Fitting a nanobody to a helix on a C-type lectin domain

An aspartate sits midway along an exposed helix of the target, a C-type lectin domain-containing protein from the fish group Percomorphaceae. Around it lie glutamates, an arginine and hydrophobic side chains, so the nanobody aimed at this site faces varied chemistry in a small area.

Target sequence: MCCFFFMADKLILIKENKTWEEALDYCRIFHRGLVSITNPYQQRWAEVRAKNASSPFVWLSLRYSCTLDLWFWVNDKLVCYEKWSREGKTEDCGRAVGMQSGGQYEWVSQRDNETYNFVCFK

Starting nanobody: EVQLVESGGGLVQAGGSLRLSCAASGFLSKNYYNYWYRQAPGKQRVVVASITRSGSLYYSNSVKGRFTISRDNAKNTVYLQMNSLKPEDTAVYYCARYDYDDYGGETHWGQGTQVTVSS

Folding the sequences together gives this model.
């Protein structure tokens, strides 16, 4: 089911620069997972948190699967809501997604070894 | 299906050491993290150590400097070296494998091994 939900999840910005894998681990250990964005309400709440980031992007739980040749949310299987920047959807192994911490708050594929702030479900 | 088997638990005097092992078998993906959790009597199960796929480490404050997580990928085995043990470390220790593959995250658990630290 790819459409809508009515419950708002609380989000928390972690103002520490970590690789995507480290961010995923941190949010799993201390919170309810690295954020996924499946609708425009979640996008708006993530933007509110991301504007306070100290990095140019914040990590989302979106990752490219080289096995299936598709993007997926680690804690969900389907991608239906999208906010990609123009030319920002580079599909390659070792890619995960950062959301801009300002401007249009668009999604950009980044190498998973880059270090950024990130947003967890609290 | 993934199976995890812990070993190496037992009774030890305070200040002593134990080495726990966790052998993984079955269908093993390459996108996973390894964890050691523990559960003391009447308490919630908590993470004591983790190692990511790329080798990044986490330790809880209560074990930092005393416990070391490591793994041998050739043997599909994860270890927890526990030094300077304290009675407060008494718990059932569980290894876990968090698979973050294309179908969302999934955690597989071992059955647990008892560690008892006498004063």
């Amino acid at each position: 089911m790819c459409c809508f939900f009515f419950m708002a999840d609380k989000l928390i910005l972690i103002k520490e620069n970590k690789t995507w894998e480290e961010a995923l681990d941190y949010c799993r250990i201390f919170h309810r997972g690295l954020v996924s964005i499946t609708n425009p309400y979640q996008q708006r709440w993530a933007e509110v948190r991301a504007k306070n980031a100290s990095s140019p992007f914040v990590w989302l739980s979106l990752r490219y699967s080289c096995t299936l040749d598709l993007w997926f949310w680690v804690n969900d299987k389907l991608v239906c809501y999208e906010k990609w920047s123009r030319e920002g959807k580079t599909e390659d192994c070792g890619r995960a997604v950062g959301m801009q911490s300002g401007g249009q708050y668009e999604w950009v594929s980044q190498r998973d070894n880059e270090t950024y702030n990130f947003v967890c479900f609290k | 299906e993934v199976q995890l088997v812990e070993s190496g638990g037992g009774l030890v005097q305070a200040g002593g050491s134990l080495r726990l092992s966790c052998a993984a078998s079955g269908f093993l993906s390459k996108n996973y993290y390894n964890y050691w959790y523990r559960q003391a009597p009447g308490k919630q199960r908590v993470v004591v150590a983790s190692i990511t796929r790329s080798g990044s480490l986490y330790y809880s404050n209560s074990v930092k400097g005393r416990f070391t997580i490591s793994r041998d990928n050739a043997k599909n085995t994860v270890y927890l070296q526990m030094n300077s043990l304290k009675p407060e470390d008494t718990a059932v220790y569980y290894c876990a494998r968090y698979d973050y593959d294309d179908y969302g995250g999934e955690t597989h658990w071992g059955q647990g091994t008892q560690v008892t630290v006498s004063s």

Nothing here is measured in a lab: both the structures and the effects of the mutations are computed predictions.

At the start, that aspartate, target D25, accepts hydrogen bonds from binder Y35 and S50. The binding loops CDR1 and CDR2 lie along the helix, while CDR3 also reaches neighbouring strands and loops. Each mutant is built on and compared with the working design, the best one so far.

1. What happens with D to G at position 101 and Y to W at position 103? Result: the mutant ranks higher. In CDR3, position 101 only grazes target F72 before and after, while the ring at 103 shifts its light contact from target L68 to F72. Between them, binder D102 gains a hydrogen bond to target T67. The loop may settle more comfortably, though neither mutation can be credited alone. Both enter the working design.

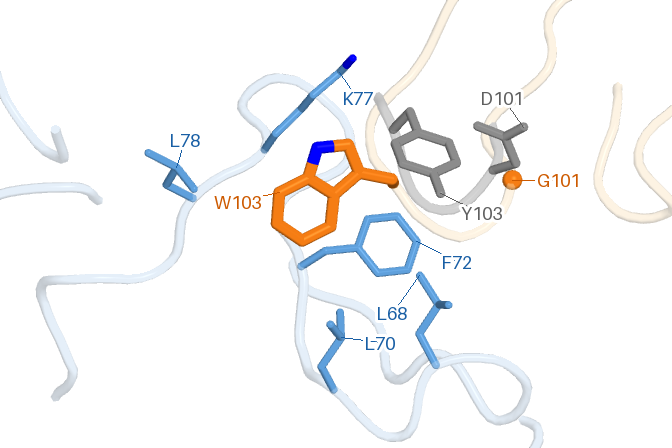
D to G at position 101 and Y to W at position 103 near target L68, L70 and F72, with old side chains gray, new ones orange and target residues blue. Each close-up shows one of several predicted models, with close polar atoms joined by dashes; some don't hold up in repeat predictions, and the text doesn't count them.

2. How does S to G at position 50 fare? Result: predicted binding is far weaker. The CDR2 serine hydrogen-bonds to target D25, and the mutant cannot be placed reliably on the target. Losing the hydroxyl is a likely cause, although glycine may also loosen the backbone. S50 stays.

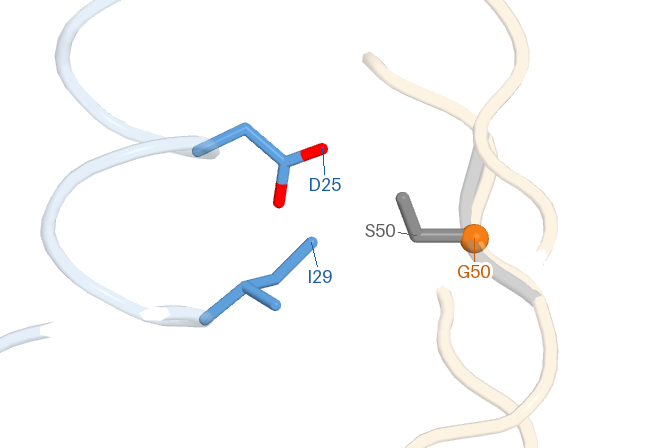
S to G at position 50, overlaid on the earlier design's pose, with target D25 and I29.

3. What does G to F at position 105 do? Result: it makes a much poorer predicted binder. This CDR3 glycine forms a backbone-to-backbone hydrogen bond with target V74, whereas the mutant has no trustworthy pose. Such a close approach may leave no room for a ring, or need a backbone shape that favors glycine. G105 is retained.

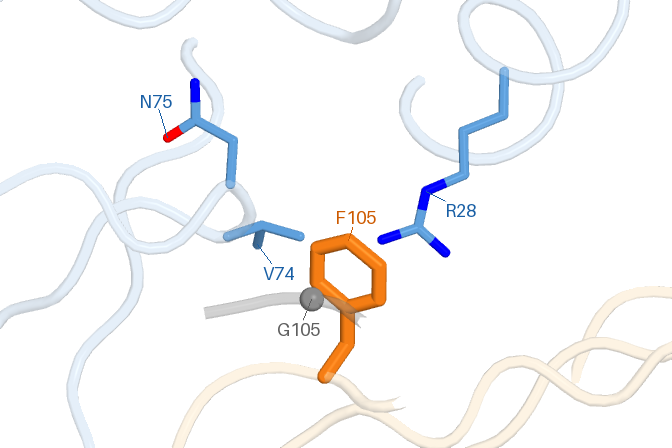
G to F at position 105, with target R28, V74 and N75.

4. What follows from N to D at position 31? Result: predicted affinity falls. The CDR1 asparagine only brushes target R63, and aspartate makes a salt bridge with it. However, binder Y100 loses its packing against R63, and framework V47 loses contact with target I29. The charge pair may be worth less than the lost packing, and N31 remains.

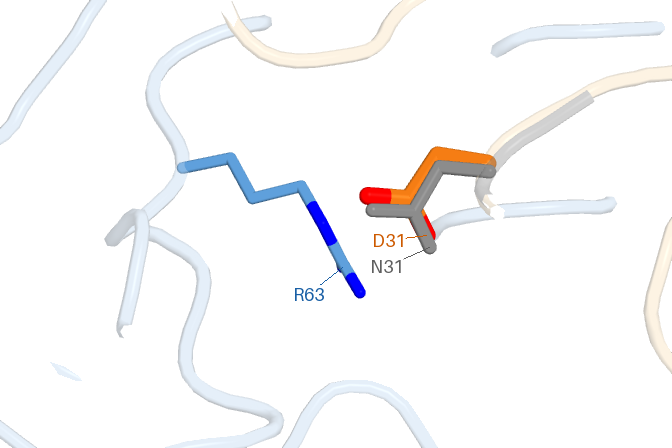
N to D at position 31, beside target R63.

5. What about Y to N at position 58? Result: the mutant ranks far lower. The CDR2 tyrosine rests against target I29 and F30, and with asparagine the binder's placement becomes uncertain. A small polar amide is probably a poor cover for this hydrophobic patch. The working design keeps Y58.

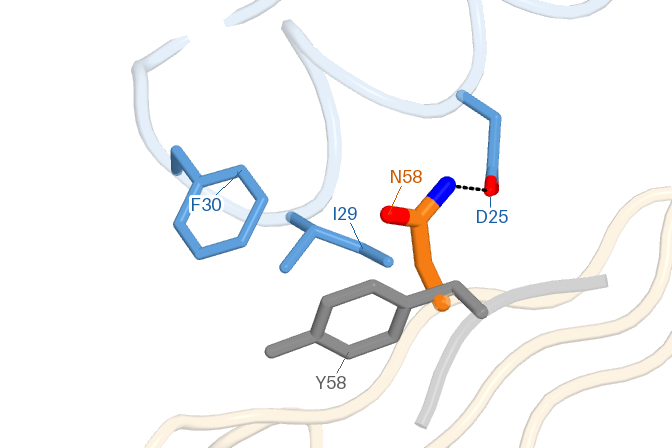
Y to N at position 58, with target D25, I29 and F30.

6. How does Y to Q at position 35 compare? Result: predicted affinity rises. Tyrosine hydrogen-bonds to target D25 and R28 and lies against them and I29, while glutamine keeps only the bond to D25. Nearby, binder Y33 gains hydrogen bonds to target D25 and R28, and binder N31 bonds to target R63. In exchange, Y33 releases the backbone of target E21, and binder T52 and R53 lose packing on D25 and E21, respectively. The slimmer side chain may let CDR1 arrange its polar groups better. Q35 is carried forward.

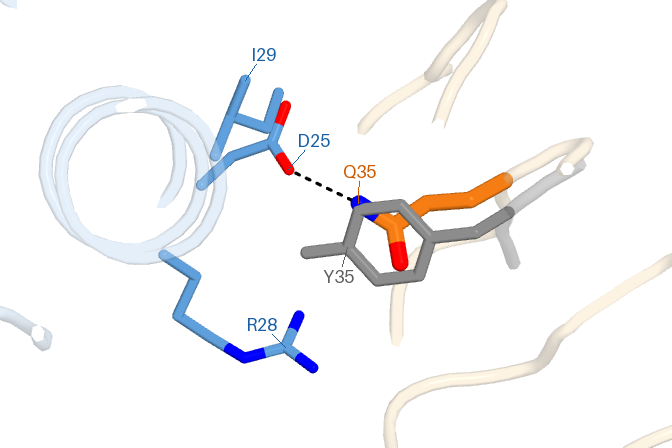
Y to Q at position 35, with target D25, R28 and I29.

7. What comes of pairing N to Q at position 31 with Y to F at position 100? Result: the pair ranks worse. Glutamine preserves the hydrogen bond to target R63. In CDR3, phenylalanine still contacts target W20, E21, L24 and R63, but lacks the tyrosine's hydrogen bond to E21 and its contact with V74. Binder R53 regains packing on E21. The missing hydroxyl is a plausible cause, but the mutations are not tested separately. Neither is kept.

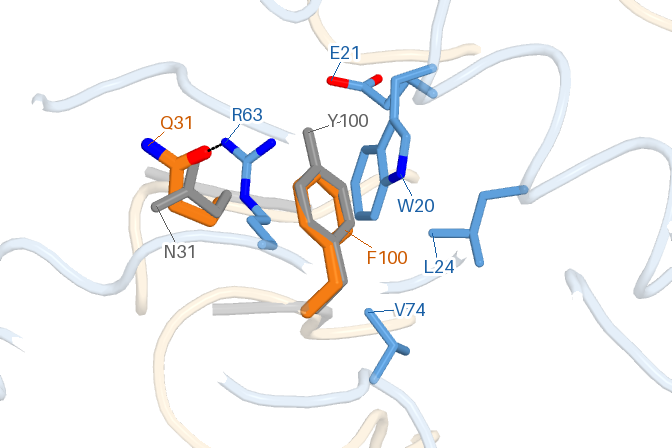
Y to F at position 100 and N to Q at position 31, with target W20, E21, L24, R63 and V74.

8. What is the effect of T to L at position 107? Result: predicted affinity falls sharply. The CDR3 threonine hydrogen-bonds to target R28, and no dependable complex emerges with leucine. Its larger, nonpolar side chain cannot make that bond and probably suits the arginine's charged tip poorly. T107 stays.

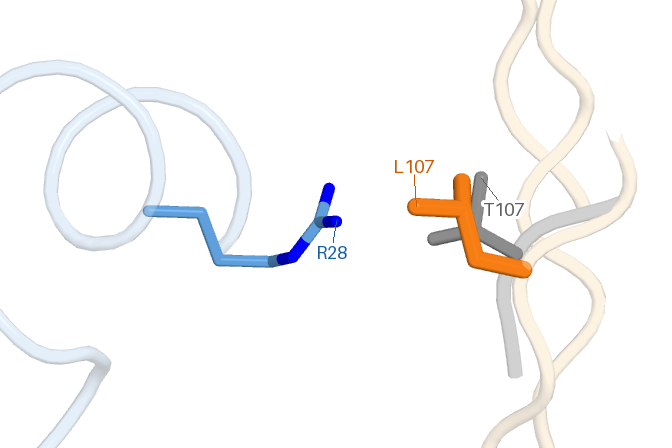
T to L at position 107, overlaid on the earlier design's pose, with target R28.

9. Where does Y to L at position 58 land? Result: it ranks far worse. Leucine still meets target I29 and F30 and adds Y26. Elsewhere, binder R53 loses a salt bridge to target D112, and binder Y98 comes away from target L24. Taken with the asparagine mutant, this suggests that the tyrosine's size and flat shape matter, beyond simple hydrophobicity. Y58 remains.

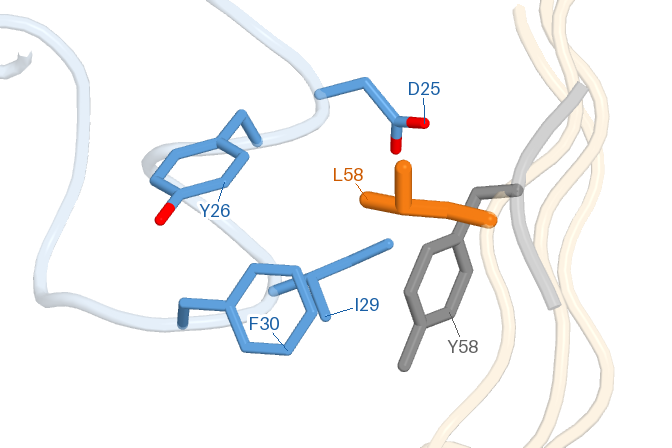
Y to L at position 58, with target D25, Y26, I29 and F30.

10. What happens with Q to D at position 35? Result: predicted binding is much weaker. Glutamine hydrogen-bonds to target D25, while the aspartate mutant has no reliable placement. A carboxylate cannot donate that bond and would probably repel D25. The working design keeps Q35.

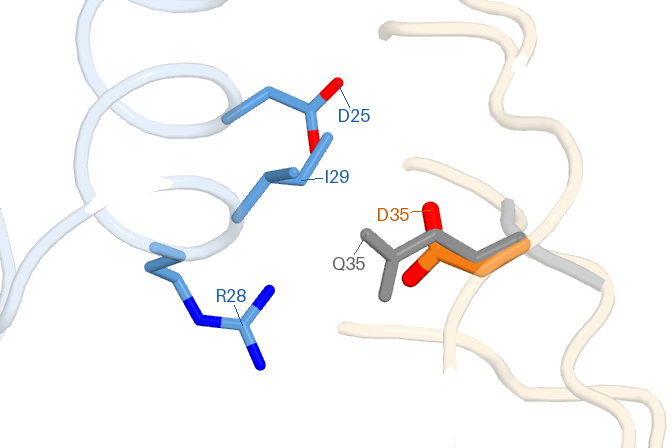
Q to D at position 35, overlaid on the earlier design's pose, with target D25, R28 and I29.

11. How does G to L at position 104 fare? Result: the mutant is a poorer predicted binder. The CDR3 glycine skims target F72, W73, V74 and D76, whereas leucine presses against D76. A greasy side chain gains little from an acidic partner, and the loop may also miss glycine's flexibility. G104 is retained.

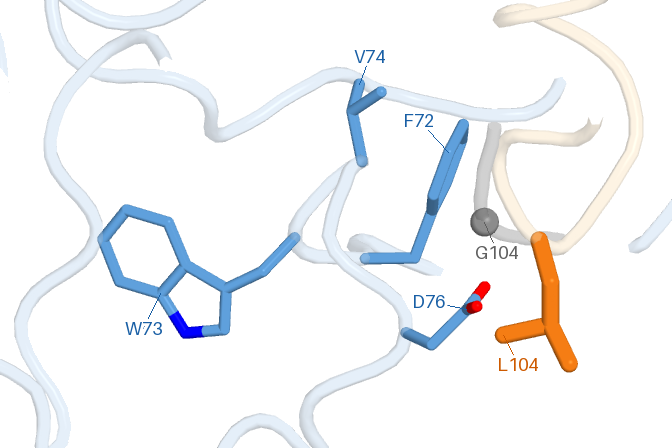
G to L at position 104, with target F72, W73, V74 and D76.

12. What do S to N at position 50 and Y to E at position 98 do together? Result: the mutant ranks much lower. Binder S50 bonds to target D25, and Y98 in CDR3 covers target L24, R28 and V74. The mutant's pose is too uncertain to interpret. Asparagine may fit poorly in the serine's place, and glutamate lacks the ring's broad surface, so either or both could be responsible. Both are dropped.

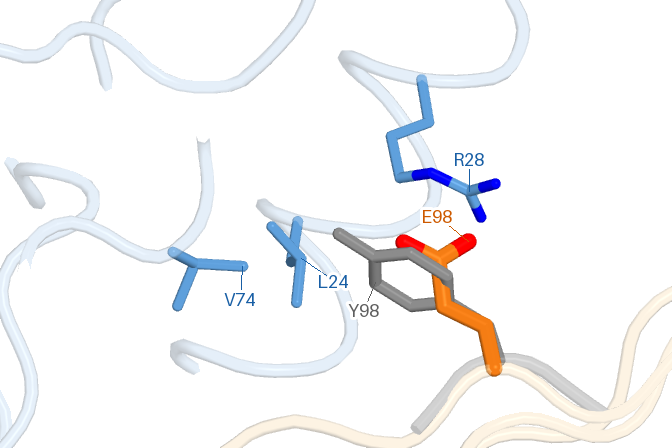
Y to E at position 98, overlaid on the earlier design's pose, with target L24, R28 and V74.

13. What about Y to G at position 98 with D to L at position 102? Result: predicted affinity falls steeply. Glycine removes the ring lying on target L24, R28 and V74, and leucine removes the carboxylate that bonds to target S65 and T67. No convincing pose remains, and the cost cannot be divided between the mutations. The working design is unchanged.

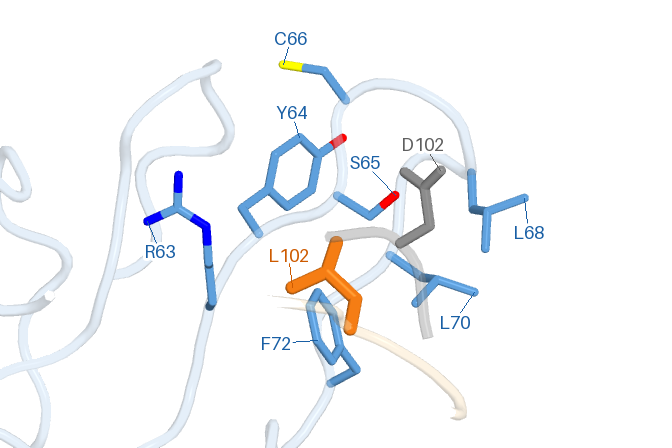
D to L at position 102, overlaid on the earlier design's pose, with target S65, L68, L70 and F72.

14. What follows from Y to W at position 100? Result: this is a far poorer predicted binder. Tryptophan keeps contact with target W20, E21, L24 and R63 but, like phenylalanine, loses V74 and the hydrogen bond to E21. Binder N31 and Y33 also lose their bonds to target R63 and D25, respectively, although binder R53 gains packing on target E21 and binder D102 on target S65. The bulkier ring may disturb CDR1 as well as lacking the hydroxyl. Y100 stays.

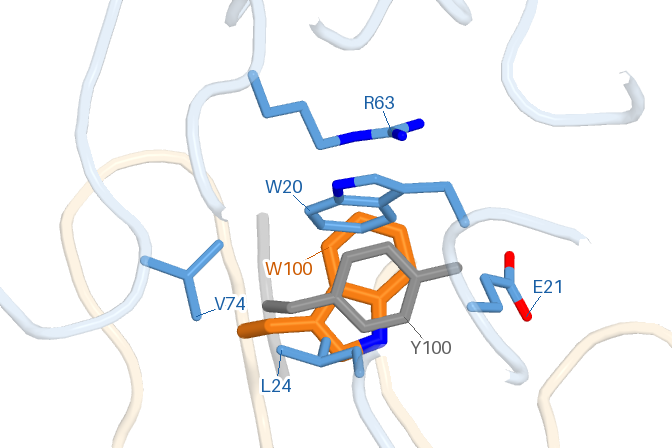
Y to W at position 100, with target W20, E21, L24, R63 and V74.

15. How does R to S at position 53 compare? Result: predicted binding is stronger. The CDR2 arginine forms a salt bridge with target D112 but sits near the like charge of target R63. Serine gives up both, keeps the backbone hydrogen bond to target E21 and bonds to it through its side chain too. Less repulsion and the new bond plausibly outweigh the lost salt bridge. S53 joins the working design.

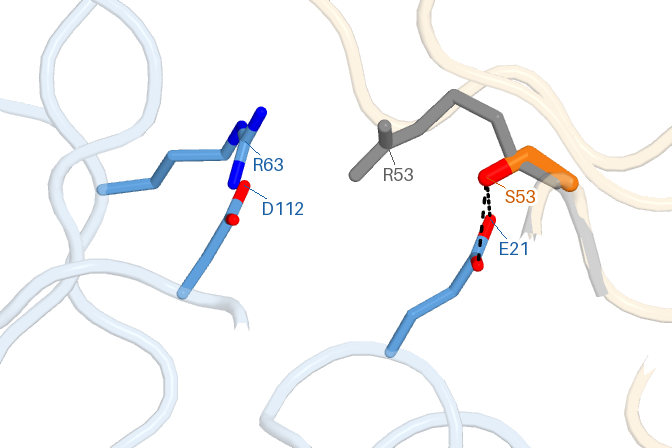
R to S at position 53, with target E21, R63 and D112.

The best design overall carries Q35, S53, G101 and W103, and it ranks far higher than the start, with a confidently predicted interface.

Final sequence: EVQLVESGGGLVQAGGSLRLSCAASGFLSKNYYNQWYRQAPGKQRVVVASITSSGSLYYSNSVKGRFTISRDNAKNTVYLQMNSLKPEDTAVYYCARYDYGDWGGETHWGQGTQVTVSS

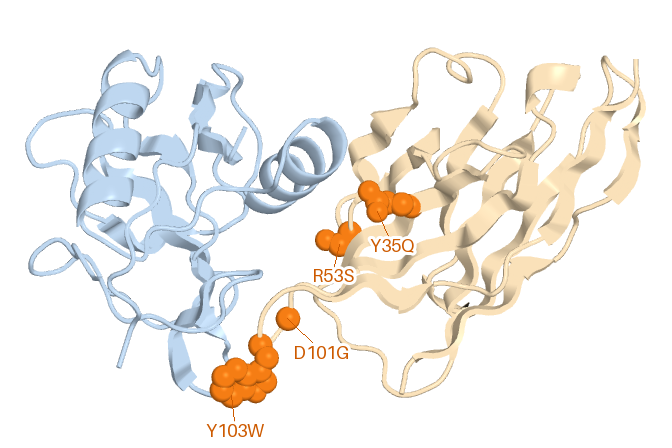
The whole final complex, with the target pale blue, the binder pale orange and the side chains that differ from the start as orange spheres.

What does this target want from a binder? Along the helix, the predictions favor neutral hydrogen-bonding side chains. Binder Y33, Q35 and S50 surround target D25, binder S53 and S56 meet target E21 and E22, and binder Y33 and T107 engage target R28.

Over the hydrophobic patches they favor binder tyrosines: Y58 on target I29 and F30, Y98 across target L24, R28 and V74, and Y100 against target W20 and L24 while bonding to E21. Beyond the helix, binder D102 bonds to target S65 and binder W103 lies on target L68 and L70, though neither position is tested alone.

The predictions argue against acidic residues at binder positions 31 and 35, bulky replacements for G104 and G105, and removing the hydroxyl at 50, 100 or 107. Salt bridges deserve caution too, since at both 31 and 53 a neutral polar side chain ranks above the charged one that forms a bridge.